Q: The target is a pentapeptide repeat-containing protein from Cyanophyceae: MTGVEGLWPHNLSPNRLAVLERKLVLWLQKQPLPADIHEMALHYKTHEDLQLLTQKAASQGCHFSDLQTKVQAIISAKTDNFLELTEIAGLNPLEDFAEARLLGANLRGLILSGAKLTNAYLRGADLSDIDLTNADLKNINLGGADLSGALLSDADLSGADLHRVSLALANLSGSNLTNANLEDANLSNCNLSNANLSGACLKNADLYQAGLALTNLTGVDFTGANVKEARLWHDAGISENVKADLIKRGAIFDEKIEKIKRD

The starting design is an 86-residue minibinder: EKSFEELFEESLDEEDEEDEDFEEDYEDFVELLKSASDESDDFKLSPELEKEAREFVKFLDKQEAKGNNTYEYRENFIKKILKKRK

Here is the predicted structure of the unmutated complex.
Amino acid sequence: MTGVEGLWPHNLSPNRLAVLERKLVLWLQKQPLPADIHEMALHYKTHEDLQLLTQKAASQGCHFSDLQTKVQAIISAKTDNFLELTEIAGLNPLEDFAEARLLGANLRGLILSGAKLTNAYLRGADLSDIDLTNADLKNINLGGADLSGALLSDADLSGADLHRVSLALANLSGSNLTNANLEDANLSNCNLSNANLSGACLKNADLYQAGLALTNLTGVDFTGANVKEARLWHDAGISENVKADLIKRGAIFDEKIEKIKRD
Amino acid sequence: EKSFEELFEESLDEEDEEDEDFEEDYEDFVELLKSASDESDDFKLSPELEKEAREFVKFLDKQEAKGNNTYEYRENFIKKILKKRK
């Protein structure tokens, strides 16, 4: 009867499971438990990790019955909307999901501007059309996630794992993407103006018609990237050799020429 | 316009390169299957279903690399494979 299996039923949507797991973890962090158990709660990666965490907490005298009202409310909710489930759980969607496991979550179209999602695990999630403007997304794991059409202006995505992500049509203007892994990412038609991509990996990324004005591209790996019709203007960190290569591959550096002609 | 089922069936005939993260992606998929199932922690797939699930994960990785939305593909396949177990 102890452990995660005894706390809630099977057959839960990814959103309900994510909110339940997060509620349990944050509740455990407030219990008088040894530091090693609190460390496990910060870094759990699998369902088995969470099962072990709850077993260790129970062995220390933790009673999970105090959660039961919230657990039941989340299970019985008539909604699968992440924000509504988070409210039912008594959690703050902008503050309480850093480090959280959100595997396969459906966050489509939600408004989460300014959210703190540092180190969250969101592989396979649907974040299409989400508003994450000004969000703290440092070291977030979004591999394979759908962020098409997302609003990410001024977000901090430094160190993020974005391999195979779709960011098609996304607004990344002013974002921090330093040292991000964007290998195989779809960035077609996205807005990267004023973004910082220094040290980012763009191997095999699709930058077709991406807007890259005023972008810091220092140390970017463009190996295999599709840069056809990508638009670059006043970028930082591009050597003449890199610029020539990008032009040969179809990138457009045309705004400087137009300004010169008008002067 | 091809359905997800048509795209998946066509992918089975292709000689595939595995993504570096394939095993992590498969483990994530199995975890989603377990959470969607009404069974206990002893969840297991038959060898035939495991093979099909692994081919499906390869298909998802390829679709993601092409920039296609895979969320509904995964949701639909989860329902299909869970029905086959019954």
């Amino acid at each position: 009867m102890t452990g995660v299996e005894g706390l809630w039923p099977h057959n839960l949507s990814p959103n309900r499971l994510a909110v339940l797991e997060r509620k349990l973890v944050l509740w455990l962090q407030k219990q008088p438990l040894p530091a090693d158990i609190h460390e496990m709660a910060l870094h759990y990666k699998t369902h088995e990790d969470l099962q072990l965490l709850t077993q260790k907490a129970a062995s220390q005298g933790c009673h999970f019955s105090d959660l039961q009202t919230k657990v039941q409310a989340i299970i019985s909710a008539k909604t699968d909307n992440f924000l509504e489930l988070t409210e039912i759980a008594g959690l703050n969607p902008l503050e309480d999901f850093a480090e959280a496991r959100l595997l396969g979550a459906n966050l489509r179209g939600l408004i989460l501007s300014g959210a703190k999602l540092t180190n969250a695990y969101l592989r396979g999630a649907d974040l299409s059309d989400i508003d994450l403007t000004n969000a703290d997304l440092k070291n977030i794991n979004l591999g394979g996630a759908d962020l098409s059409g997302a609003l990410l202006s001024d977000a901090d995505l430094s160190g993020a794992d974005l391999h195979r992500v779709s960011l098609a049509l996304a607004n990344l203007s002013g974002s921090n993407l330093t040292n991000a892994n964007l290998e195989d990412a779809n960035l077609s038609n996205c807005n990267l103006s004023n973004a910082n991509l220094s040290g980012a990996c763009l191997k095999n990324a699709d930058l077709y018609q991406a807007g890259l004005a005023l972008t810091n591209l220092t140390g970017v790996d463009f190996t295999g990237a599709n840069v056809k019709e990508a638009r670059l203007w006043h970028d930082a960190g591009i050597s003449e050799n890199v610029k020539a290569d990008l032009i040969k591959r179809g990138a457009i550096f045309d705004e400087k020429i137009e300004k010169i002609k008008r002067d | 316009e091809k359905s997800f089922e048509e795209l998946f069936e066509e992918s089975l005939d292709e000689e595939d390169e595995e993504d570096e993260d394939f095993e992590e992606d498969y483990e994530d998929f199995v975890e989603l299957l377990k959470s969607a199932s009404d069974e206990s922690d002893d969840f297991k797939l038959s060898p035939e279903l495991e093979k099909e699930a692994r081919e499906f994960v390869k298909f998802l990785d390829k679709q993601e690399a092409k920039g296609n939305n895979t969320y509904e593909y995964r949701e639909n396949f989860i329902k299909k494979i869970l029905k086959k177990r019954k």

How does it sit?

A: The structures and binding effects are computed estimates that experiments would have to confirm. The binder's second helix runs from target Arg123 across Tyr121 and Leu103 to the loop holding Asn11. Its third helix meets target Arg164, and its fourth reaches the loops around target Gly104 and Gly124.

Q: Is binding better after S35A, or not?

A: Far better, by prediction, so this becomes the running best. Binder Ala35, in helix 2, keeps serine's backbone hydrogen bonds to target Asn11 and Leu12 and adds packing against Leu17. A methyl group probably suits that nonpolar neighbour better than a hydroxyl, and alanine also favors helices.

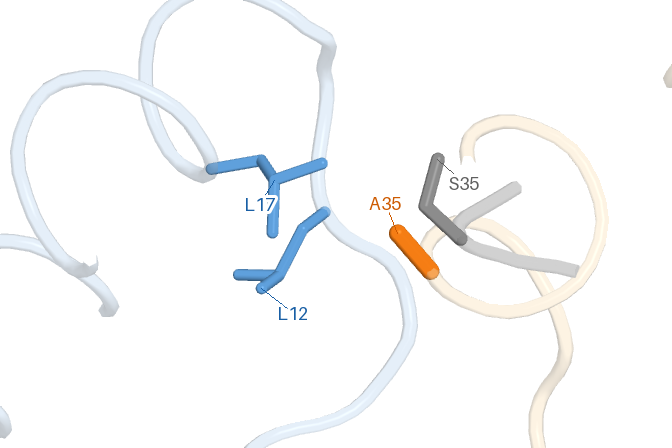
S35A beside target Leu12 and Leu17, with the old side chain gray, the new one orange and target residues blue. Throughout, dashed lines are the polar contacts of just the one model drawn; the text counts only contacts that most of the models share.

Q: Quick check on A36E+A65L: gain, loss, or wash?

A: A predicted loss, so neither stays. Binder Glu36, in helix 2, only grazes the target, as alanine does. Leu65, in helix 3, settles against target Arg164 and Asp184, but binder Asp19 loses its salt bridge to Arg164. Either substitution could be responsible.

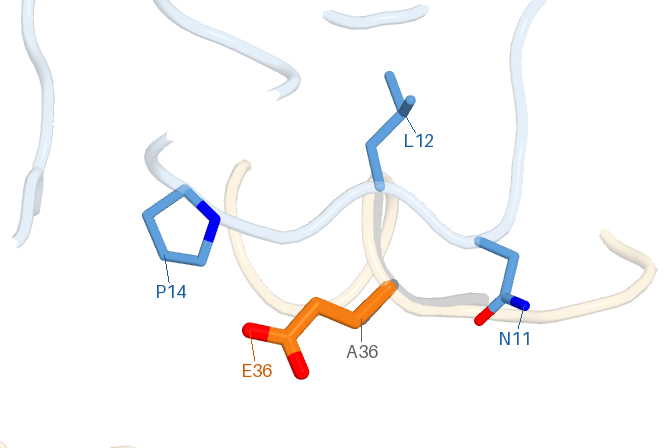
A36E beside target Asn11, Leu12 and Pro14.

Q: Would dropping D28W+K34Y mean missing a better binder?

A: No, drop it; predicted binding falls sharply. In the running best's helix 2, Asp28 lies against target Leu103 and hydrogen-bonds to Tyr121, while binder Lys34 brushes target Glu48. The variant has no reliable pose, so crowding by the aromatic rings is only a guess.

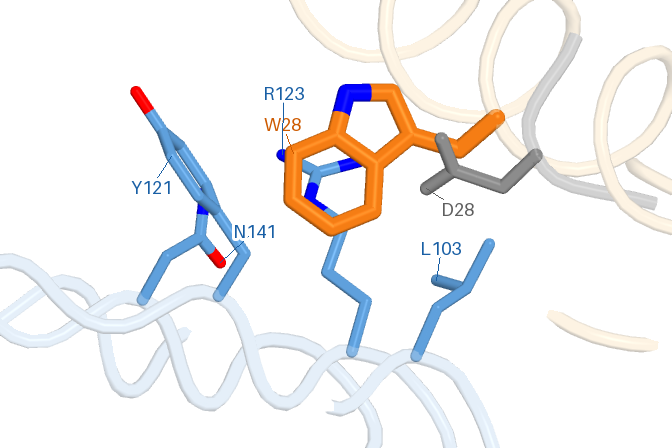
D28W with target Leu103, Tyr121 and Arg123.

Q: Is D21E+S40H affinity-enhancing, affinity-reducing, or neutral?

A: Neutral as computed, and it isn't kept. Both positions are in binder loops. The longer Glu21 bridges to target Arg164 as well as Arg123, and binder His40 rests against target His10, which serine hardly reaches. Binder Asp19 loses Arg164, perhaps cancelling those gains.

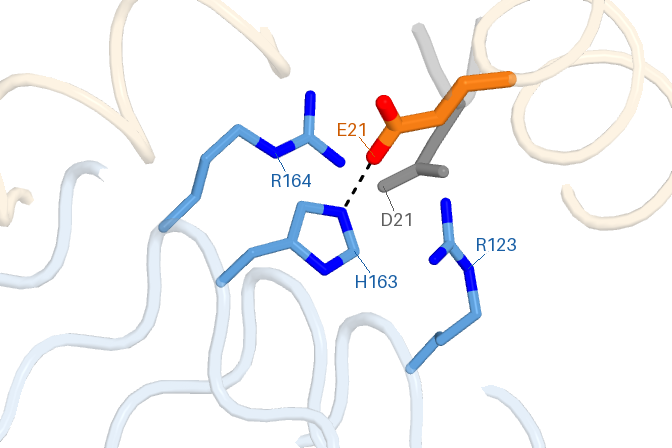
D21E with target Arg123, His163 and Arg164.

Q: Is it true that S46T+R74W would leave binding unaffected?

A: No, binding is expected to drop steeply. Binder Ser46, in a loop, has no stable target contact, but Arg74, in helix 4, hydrogen-bonds to the backbone of target Gly104 and Gly124. Tryptophan probably can't reproduce that, though the variant can't be placed confidently and both substitutions remain suspects.

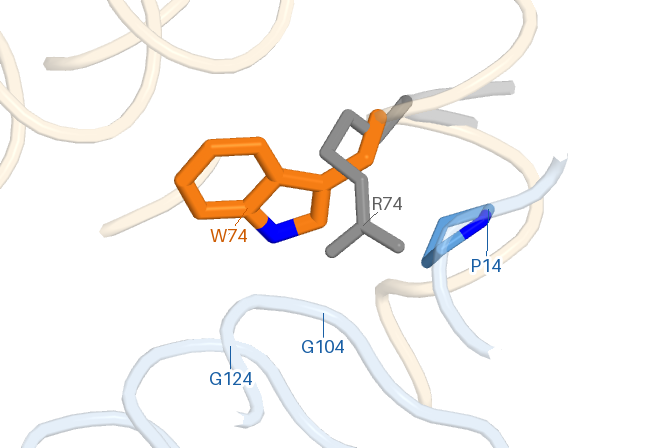
R74W near target Pro14, Gly104 and Gly124.

Q: Is D61V+A65K likely to strengthen binding?

A: Yes, it is predicted to, and both join S35A in the running best. In binder helix 3, Val61 trades aspartate's salt bridge with target Arg164 for packing against it. Binder Lys65 reaches target Arg164 and Asp184, where alanine only skims Asp184. Closer packing around the arginine may explain the gain, but neither substitution is isolated.

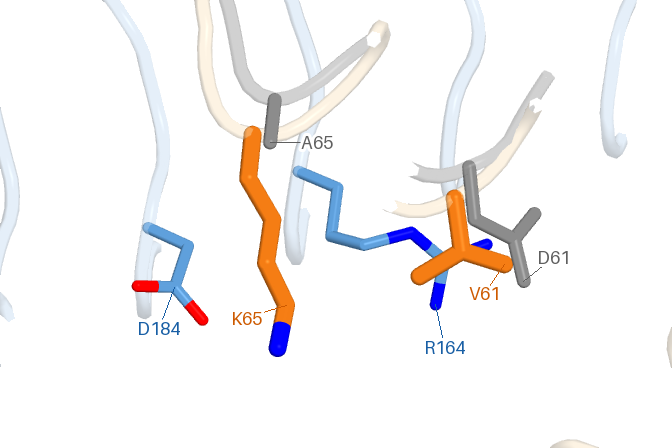
D61V+A65K beside target Arg164 and Asp184.

Q: Does D38N make binding better, or not?

A: Not better; predicted binding is about the same, so the binder keeps Asp38. That loop residue lightly touches target His10 and Asn11. Asparagine sits more closely against His10, apparently to little effect.

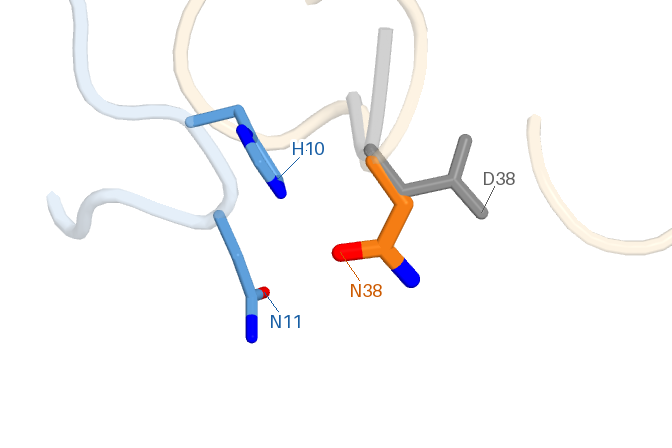
D38N beside target His10 and Asn11.

Q: Gain, loss, or wash for D28K+L32V?

A: A large computed loss. Binder Asp28 forms salt bridges with target Arg101 and Arg123 in the running best, and binder Leu32, a helical turn away, nestles against target Pro14 and Leu103. Lysine would plausibly repel the arginines and valine reach less far, but no dependable pose confirms either.

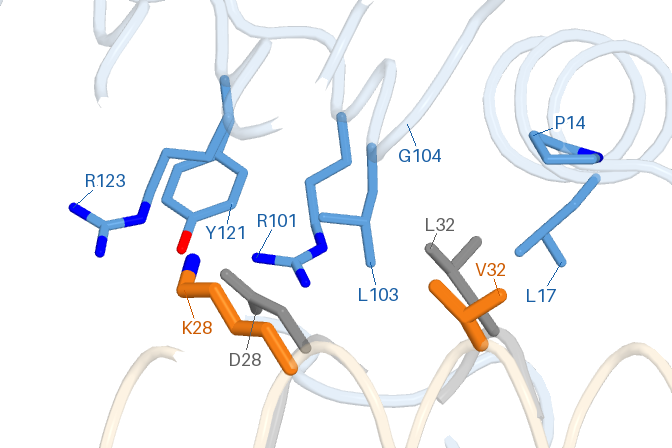
D28K+L32V laid onto the earlier design's pose, with target Pro14, Arg101, Leu103 and Arg123.

Q: If I leave D19I+L32F off the panel, do I miss a better binder?

A: No, modelled binding is far worse. Ile19, in a binder loop, gives up the salt bridge to target Arg164. Binder Phe32 keeps target Leu103 but exchanges Pro14 for Gly104, and binder Asp21 loses its bonds to target Arg123 and His163. The lost charge, the larger ring or both may unsettle the fit.

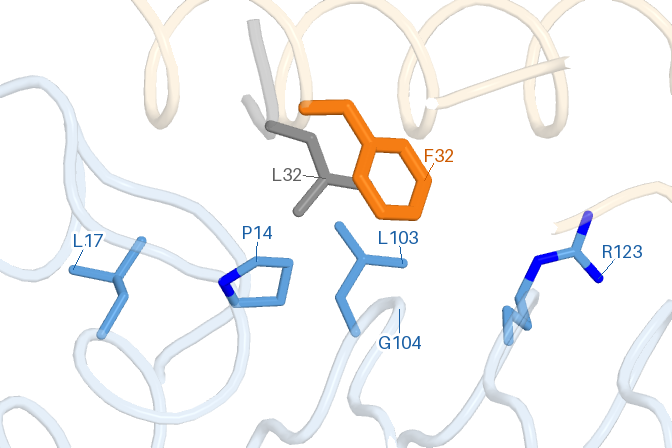
L32F among target Pro14, Leu17, Leu103 and Gly104.

Q: Classify R74T: affinity-enhancing, affinity-reducing, or neutral?

A: Affinity-reducing, in the prediction. Binder Thr74 makes no lasting target contact, so the hydrogen bonds to target Gly104 and Gly124 disappear. This lone substitution suggests that arginine's reach and hydrogen-bond donors matter, which also fits the tryptophan variant.

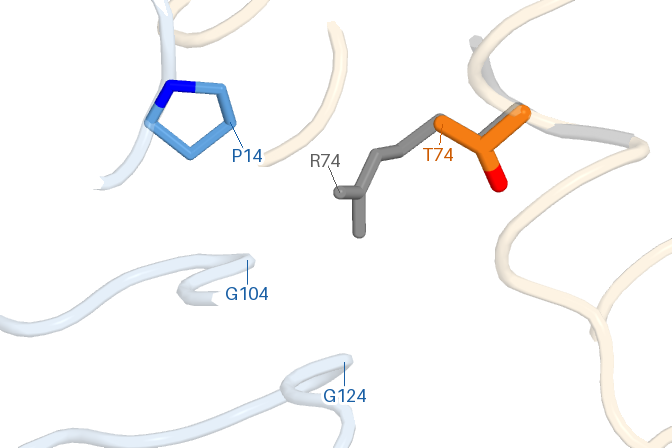
R74T near target Pro14, Gly104 and Gly124.

Q: Would binding be unaffected by E24G+L32K?

A: No, it is predicted to fall a long way. Binder Glu24 hydrogen-bonds to target Tyr121 and leans on Arg123. Glycine removes that side chain and may loosen helix 2, while binder Lys32 would bring charge to the nonpolar patch at target Pro14 and Leu103. Both reasons are inferences, since the variant's pose is uncertain.

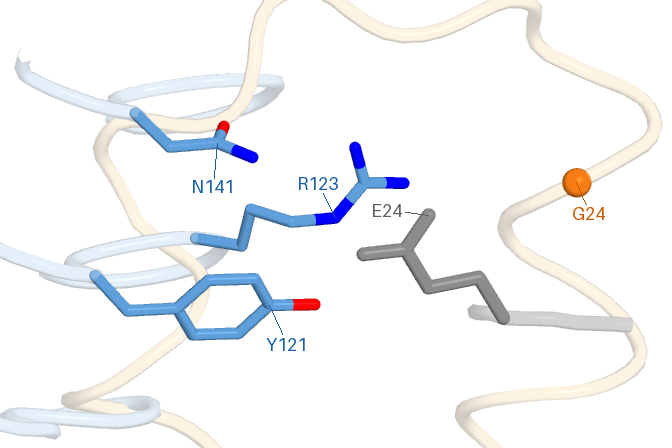
E24G laid onto the earlier design's pose, with target Tyr121, Arg123 and Asn141.

Q: Should I expect D21E+E31M to strengthen binding?

A: No, it computes as neutral, and the running best stands. In binder helix 2, Met31 removes a negative charge near the target's Glu21 and still touches target Leu103, but forfeits contacts with Thr46 and the His47 backbone. The binder's own Glu21 bridges to target Arg164 instead of Arg123, while binder Asp19 loses its bridge. These trades may balance.

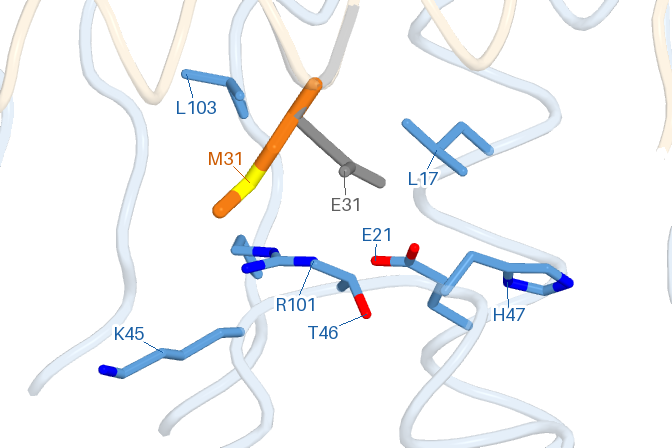
E31M with target Glu21, Thr46, His47 and Leu103.

Q: Is binding better with K34N+Y71N, or not?

A: Not. It's predicted to be worse. Binder Asn34 loses lysine's salt bridge to target Glu48. In binder helix 4, Tyr71 lies against target Asn106 and Asp126, whereas asparagine merely grazes Gly124 and Asp126. Both replacements seem too short, though their effects can't be separated.

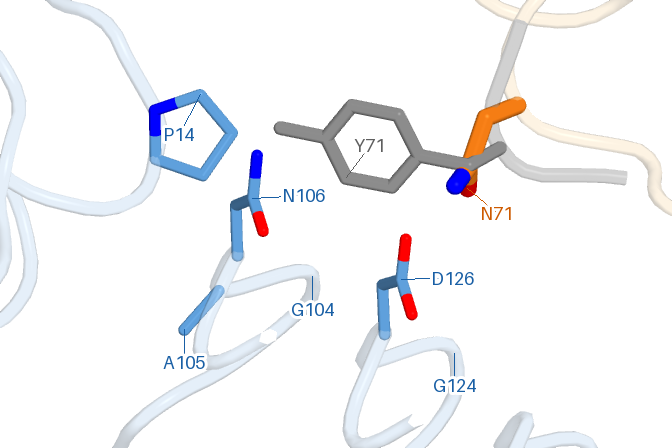
Y71N near target Asn106, Gly124 and Asp126.

Q: And N69P+N76K: gain, loss, or wash?

A: A predicted gain, and both are carried forward. Pro69, in a binder loop, gives up a hydrogen bond to target Asp146, and position 76, in helix 4, has no persistent contact before or after. Binder Tyr71 gains a hydrogen bond to the target's Gly104 backbone and packing against Ala105. The substituted residues' own contacts don't explain the result; proline may stiffen the loop leading to Tyr71, but Lys76 could also contribute.

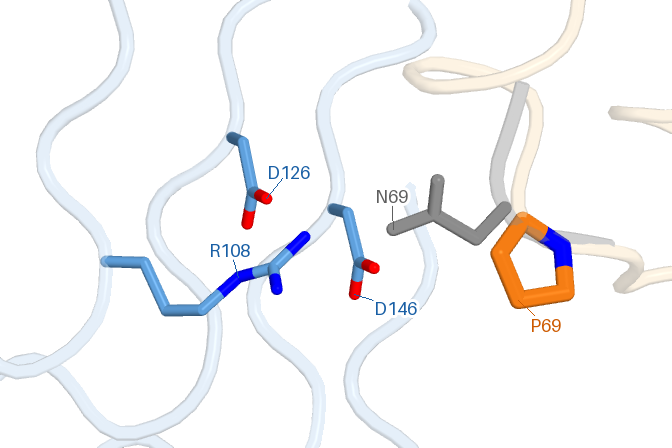
N69P near target Arg108, Asp126 and Asp146.

Q: Which design comes out best overall?

A: The one carrying S35A+D61V+A65K+N69P+N76K, predicted to bind far better than the start: EKSFEELFEESLDEEDEEDEDFEEDYEDFVELLKAASDESDDFKLSPELEKEAREFVKFLVKQEKKGNPTYEYREKFIKKILKKRK

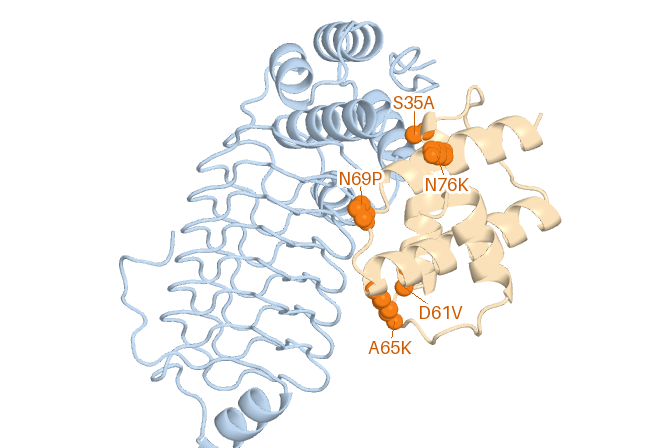
The final complex, with the target pale blue, the binder pale orange and side chains that differ from the start as orange spheres.

Q: So what does this target want from a binder?

A: The predictions favor an acidic stretch, binder Asp21, Glu24, Asp25 and Asp28, facing target Arg101, Tyr121, Arg123 and Arg164. Next come nonpolar side chains of modest size: binder Leu32 on target Pro14 and Leu103, and binder Ala35 on target Leu17, the clearest single gain. Binder Lys34 pairs with target Glu48.

They also favor binder Val61 and Lys65, taken together, alongside Glu64 around target Arg164. The target's Gly104 and Gly124 loops suit an aromatic ring at binder position 71 and a long hydrogen-bond donor at 74, with binder Pro69 and Lys76 favored as a pair.

They argue against replacing binder Arg74. On the less certain evidence of paired substitutions, they also disfavor bulk or positive charge at binder position 28, resizing or charging Leu32, removing the acids at 19 and 24, and shortening Lys34 and Tyr71.